The starting design is an 85-residue minibinder that lays its first helix and second strand against N-acetylglucosaminyl-diphospho-decaprenol L-rhamnosyltransferase from Bacteroides cellulosilyticus, modelled here as what may be only part of the protein.

Target: MDVSIIIVNYNTCDLTLQCLASIYEKTKGVSFEIIVVDNASLDNSVEYIKMEFPQVTCIENSINVGFGKANNQAVKICEGKYLFF

Starting design: GEVEVYFYAEEGHENDLFDFLGEIVEILKEVSEDKNIIFMKYDREENKLFVLFKTEEARDKAVEKAKKIMKELGFKGVRFVFKVA

In silico complex, binder last:
């Protein structure tokens, strides 16, 4: 695994979907994984992300744990040589 | 504007390095206003965080603030060196 892309989502469904679409369109020549950490969004983000991008790994928190702790959750399970935040 | 943050674990704290990565990413995001960071990339083999800012001014302001916050917080067992490129 060359790259792990880590995205923290909190009530930003449209921006996150746009980001995911851009990653798949523009990322060439490397193996990659995407990990989305949802901080208990209320905008149905997780449902839409899973529907449109079922290959993305989702970590679903029951409360907003903050940006730093959310990123650390992804770091502990990711396998990429390079981590993008 | 570019900066590299190198992480050095003291003896006995090698596993603690990744516990702080998310906090450092959060600090850099908080001090640099939302749209001044283009991306952050962590290299697992070099224990190095690379940060690309839109301008050298945004980088210099963020690095100055981040150094101050990180010094005040103190990360037990891990040292950081900022290299501005």
């Amino acid at each position: 695994m060359d790259v792990s892309i880590i995205i923290v989502n909190y009530n930003t469904c449209d921006l996150t979907l746009q980001c995911l679409a851009s990653i798949y369109e523009k990322t060439k020549g490397v193996s990659f994984e995407i990990i989305v950490v949802d901080n208990a969004s209320l905008d149905n983000s997780v449902e839409y992300i899973k529907m449109e991008f079922p290959q993305v790994t989702c970590i679903e928190n029951s409360i907003n744990v903050g940006f730093g702790k959310a990123n650390n959750q992804a770091v502990k399970i990711c396998e990429g040589k390079y981590l993008f935040f | 504007g570019e900066v590299e943050v190198y992480f050095y674990a003291e003896e006995g704290h090698e596993n603690d390095l990744f516990d702080f990565l998310g906090e450092i990413v959060e600090i850099l995001k908080e001090v640099s206003e939302d749209k001044n960071i283009i991306f952050m990339k962590y290299d697992r083999e070099e224990n190095k965080l690379f940060v690309l800012f839109k301008t050298e001014e945004a980088r210099d302001k963020a690095v100055e603030k981040a150094k101050k916050i990180m010094k005040e917080l103190g990360f037990k067992g891990v040292r950081f060196v900022f290299k501005v490129a």

The binder's helix covers target Phe67, Gly68, Asn72, Val75 and Phe85. Its strand pairs with the target's backbone at Leu83 and Phe85, and the loop that follows reaches target Cys78, Gly80 and Lys81. All structures are computed, and every outcome comes from comparing predicted complexes rather than from measurement.

The first variant is L21F/E26S. Binder Leu21 rests on target Val75 and Phe85, while Glu26 lies against target Phe67 and Gly68 and hydrogen-bonds to the Gly68 backbone. This binder is predicted to stick less well than the starting design. Phe21 keeps both partners, but Ser26 only grazes the target and loses the hydrogen bond. Serine may be too short, though the phenylalanine could share the blame.

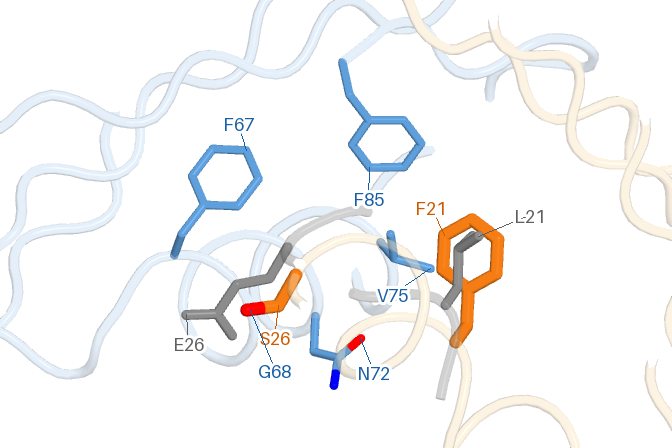
L21F/E26S near target Phe67, Gly68, Val75 and Phe85, with old side chains in gray, new ones in orange and target residues in blue. Dashes in these pictures mark polar contacts in a single prediction; the description keeps to bonds found in a majority of the models.

D43I replaces a binder strand aspartate that touches target Tyr82. The modelled hold on the target is about unchanged. Ile43 still meets Tyr82, but binder Lys41 loses that ring and Glu45 loses its salt bridge to target Lys81, which suggests those contacts are dispensable. The starting design remains the current lead.

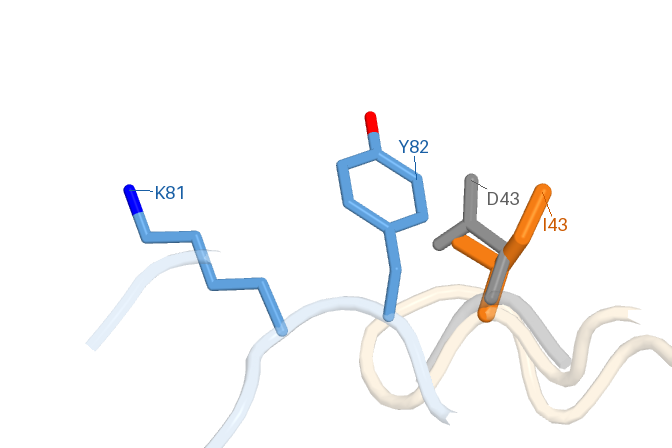
D43I beside target Lys81 and Tyr82.

L21E/D43S alters the binder's contact with target Val75 and Phe85, along with its neighbor to target Tyr82. Were the binder to take on both, the predicted result would be a loss of binding. No reliable arrangement of the complex emerges. Burying a charge in a hydrophobic patch is a plausible cause, though Glu21 is not tested alone.

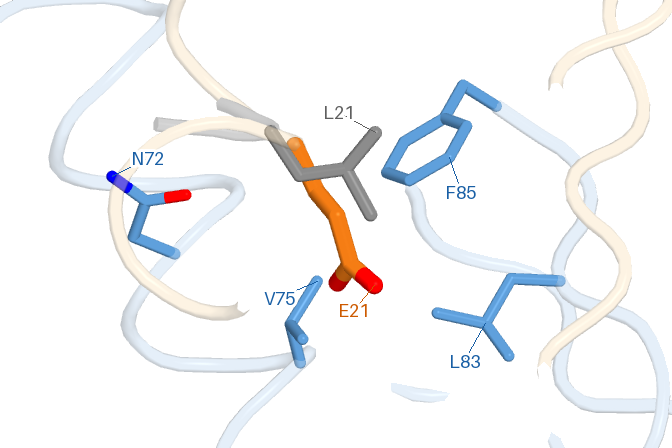
L21E among target Asn72, Val75, Leu83 and Phe85.

F39Y adds a hydroxyl to the binder strand ring that leans on target Phe84. The prediction is that it greatly strengthens binding, and it becomes the current lead. Tyr39 itself makes no consistent target contact, while binder Glu23 takes over from the Asp19 backbone in hydrogen-bonding to target Asn72. The helix may sit slightly differently, but the contacts do not explain so large a gain.

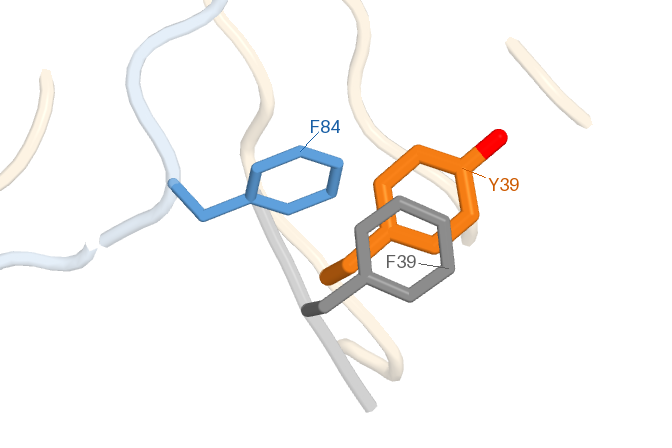
F39Y with target Phe84.

G22K puts a long side chain on the binder helix where glycine's backbone hydrogen-bonds to target Asn72. Compared with the current lead, this variant shows a large loss of predicted affinity. The model cannot place it with confidence, probably because the two helices approach too closely to admit lysine.

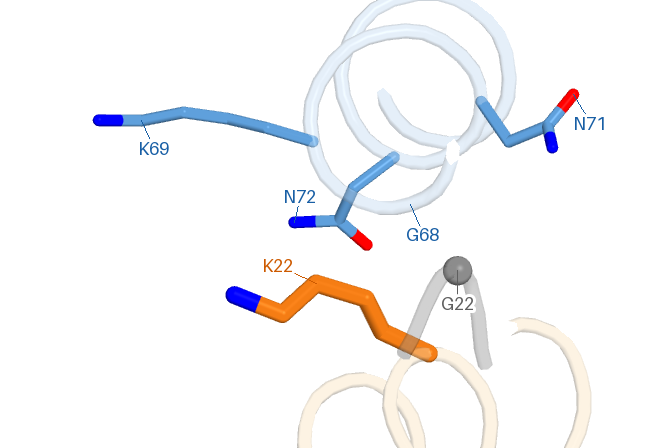
G22K facing target Gly68, Lys69, Asn71 and Asn72.

E26D/Y42R shortens the glutamate lying on target Phe67 and Gly68, and replaces a binder tyrosine that both covers target Leu83 and pairs with its backbone. Binding is presumably much reduced, as the model again finds no dependable placement. Shorter reach at 26 or a charge beside the leucine could be responsible.

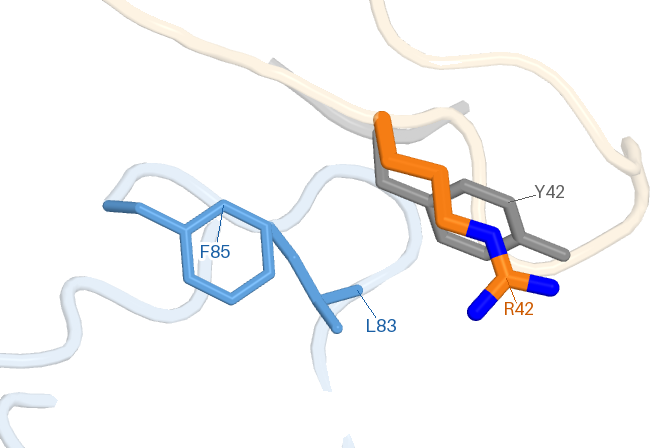
Y42R near target Leu83 and Phe85.

In K41M/K67L, binder Lys41 lies across target Tyr82 and Phe84, whereas binder Lys67, on the second helix, has no regular target partner. The binder bearing both is predicted to stick better than the current lead, and replaces it. Met41 keeps both aromatic partners and Leu67 stays out of the interface. An uncharged, flexible chain plausibly suits those rings, but the two substitutions cannot be separated.

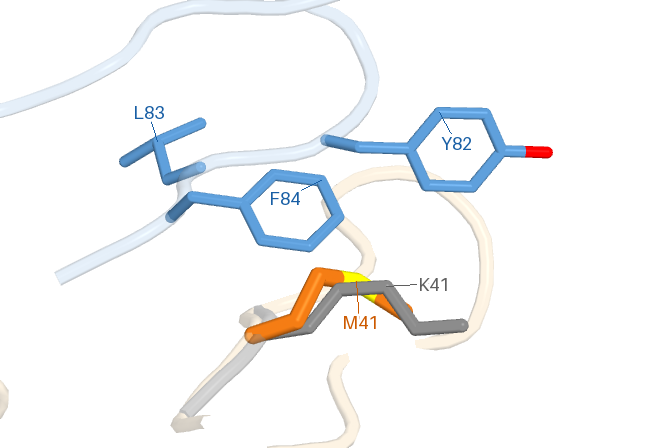
K41M against target Tyr82, Leu83 and Phe84.

F18Y/K29R changes both ends of the binder's helical contact, where Phe18 touches target Val75 and Lys29 touches target Phe67. The computed hold loosens sharply. Both contacts survive, and Arg29 adds a hydrogen bond to the target's Phe85 backbone. However, binder Leu21 leaves Val75 and Asp19 replaces Glu23 at target Asn72, hinting at a shifted helix.

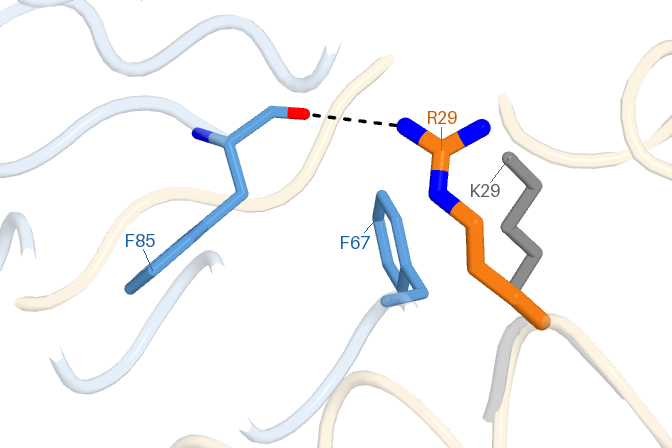
R29 from the K29R substitution, near target Phe67 and Phe85.

F18Y/F20I pairs the same substitution beside target Val75 with one at binder Phe20, which has no lasting target contact. Were the binder to adopt them, a large loss of binding would be expected. Ile20 merely brushes target Asn72. Binder Glu23 again yields that asparagine to Asp19, which also forms a salt bridge with target Lys76.

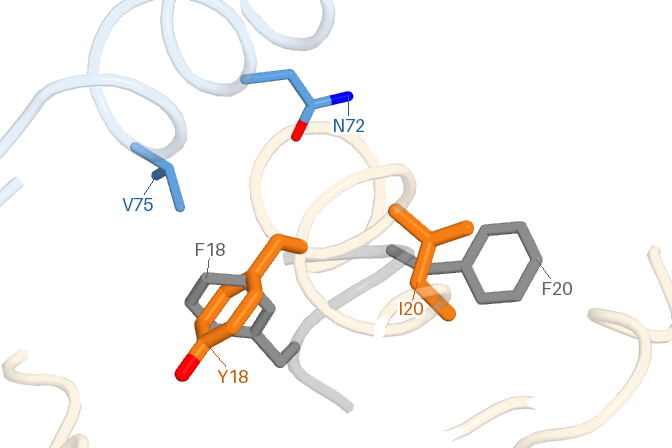
F18Y/F20I near target Asn72 and Val75.

F18Y alone changes only the binder ring that meets target Val75. My reading of the prediction is that it greatly weakens binding. Tyr18 still touches the valine, with the same exchange of Glu23 for Asp19 and the same salt bridge. The hydroxyl may be poorly accommodated at this hydrophobic spot, and it could account for both preceding losses.

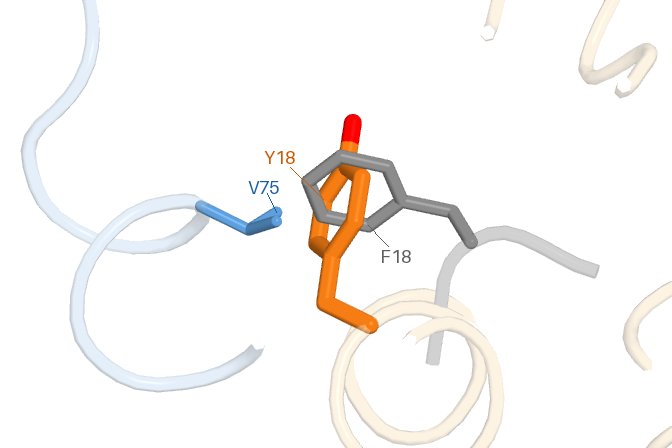
F18Y beside target Val75.

E23D shortens the binder side chain that hydrogen-bonds to target Asn72. Relative to the current lead, predicted affinity is essentially unchanged. Asp23 keeps the bond, so either carboxylate seems able to reach. Glu23 is retained.

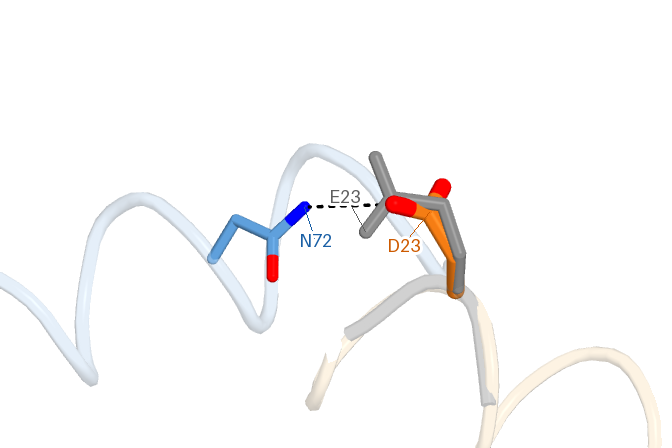
E23D with target Asn72.

E26F/D43F replaces two binder acids, one at target Phe67 and Gly68 and the other at target Tyr82. With both applied, modelled binding is greatly reduced. The rings keep those neighbors, and binder Lys29 gains a hydrogen bond to the target's Phe85 backbone, but Phe26 cannot bond to Gly68. Since position 43 tolerated isoleucine, position 26 is the likelier cause.

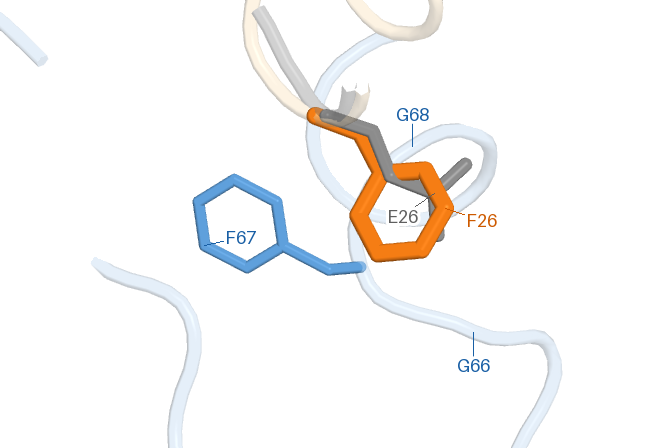
E26F near target Gly66, Phe67 and Gly68.

E26R/Y42W reverses the binder's charge beside target Gly68 and enlarges its ring over target Leu83. This variant is predicted to stick far less well than the current lead. Trp42 preserves the strand pairing and side-chain contact, while the hydrogen bonds from position 26 to Gly68 and from Glu23 to target Asn72 disappear.

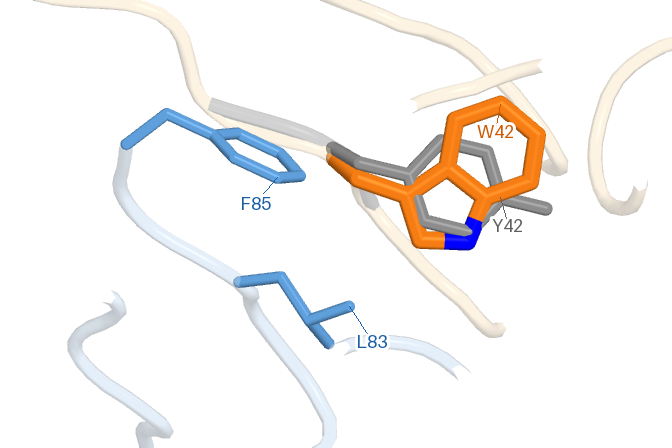
Y42W near target Leu83 and Phe85.

E26R by itself replaces the glutamate that touches target Phe67 and bonds to Gly68. The predicted hold loosens greatly, so Trp42 is not needed to explain the previous loss. Arg26 touches both residues without that bond, and binder Asp19 again displaces Glu23 at target Asn72. Gly68 lies near the start of a target helix, where free backbone NH groups would favor a carboxylate over a positive charge.

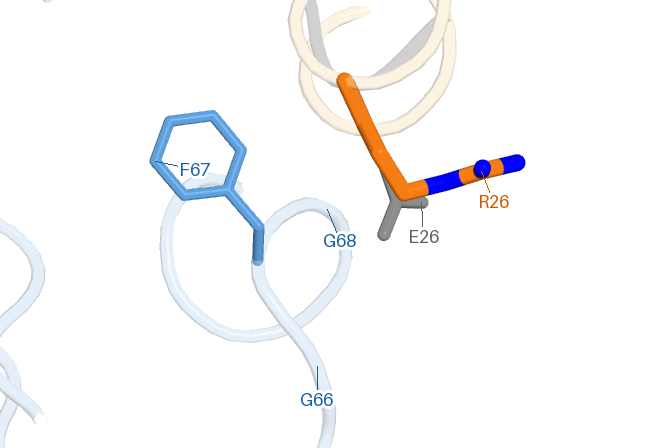
E26R near target Gly66, Phe67 and Gly68.

L21I/M40F alters the binder leucine spanning target Val75 and Phe85, and the methionine whose backbone pairs with Phe85. Were the binder to carry both, the computed result would be a large loss of binding. Phe40 keeps the pairing and adds side-chain contact with Phe85, but Ile21 loses Val75 and Glu23 loses target Asn72. Branching at 21 or bulk at 40 may push the helix out of position.

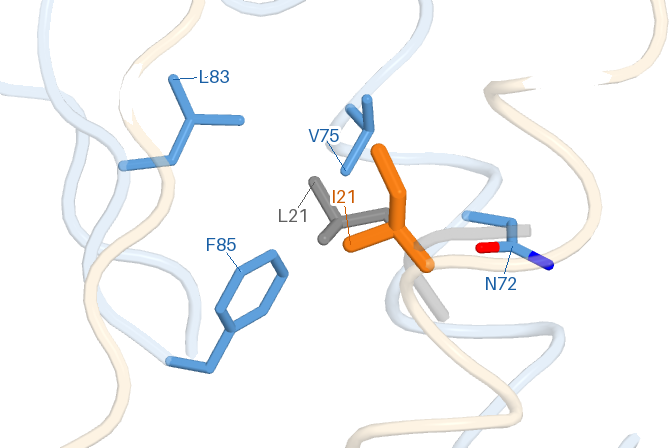
L21I among target Asn72, Val75, Leu83 and Phe85.

K29R/R44K swaps two basic binder residues. Lys29 touches target Phe67, while Arg44 hydrogen-bonds to the backbones of target Cys78, Gly80 and Lys81. I expect from the model that the pair weakens binding. Lys44 keeps those bonds and gains contact with target Gly80 and Leu83, and Arg29 again reaches the target's Phe85 backbone. The contacts do not explain the loss.

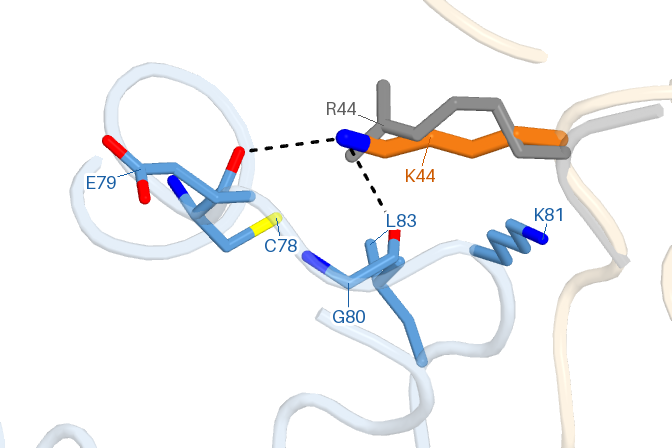
R44K beside target Cys78, Glu79, Gly80, Lys81 and Leu83.

The best design overall carries F39Y/K41M/K67L. It is predicted to bind far better than the start, with a confidently modelled interface.

Final design: GEVEVYFYAEEGHENDLFDFLGEIVEILKEVSEDKNIIYMMYDREENKLFVLFKTEEARDKAVEKALKIMKELGFKGVRFVFKVA

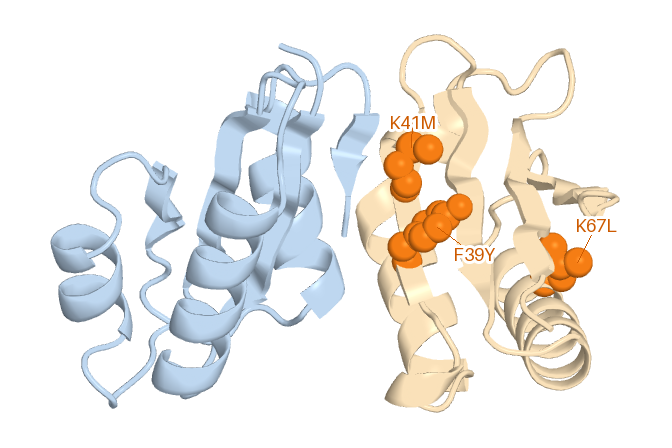
The final complex, with the target pale blue, the binder pale orange and the side chains that differ from the start as orange spheres.

The predictions favor a binder helix that presents hydrophobic Phe18, Leu21 and Val25 to the patch formed by target Val75, Phe85 and Phe67, with Lys29 alongside Phe67. They also favor glycine at 22 for close approach, either acid at 23 for target Asn72, and glutamate at 26 for the Gly68 backbone. On the strand, the preferred design pairs Met40 and Tyr42 with the target's backbone, lays Met41 over target Tyr82 and Phe84, and anchors the following loop through Arg44. Tyr39 helps without steady contact, Leu67 comes with Met41 but has no separately established role, and position 43 accepts aspartate or isoleucine.

The clearest things to avoid are tyrosine at 18, lysine at 22 and arginine at 26. Other replacements at 26, and those at 21, 29, 40, 42 and 44, fare poorly only in combinations, so the case against each is weaker. Extra hydrogen bonds or salt bridges do not by themselves bring better predicted binding.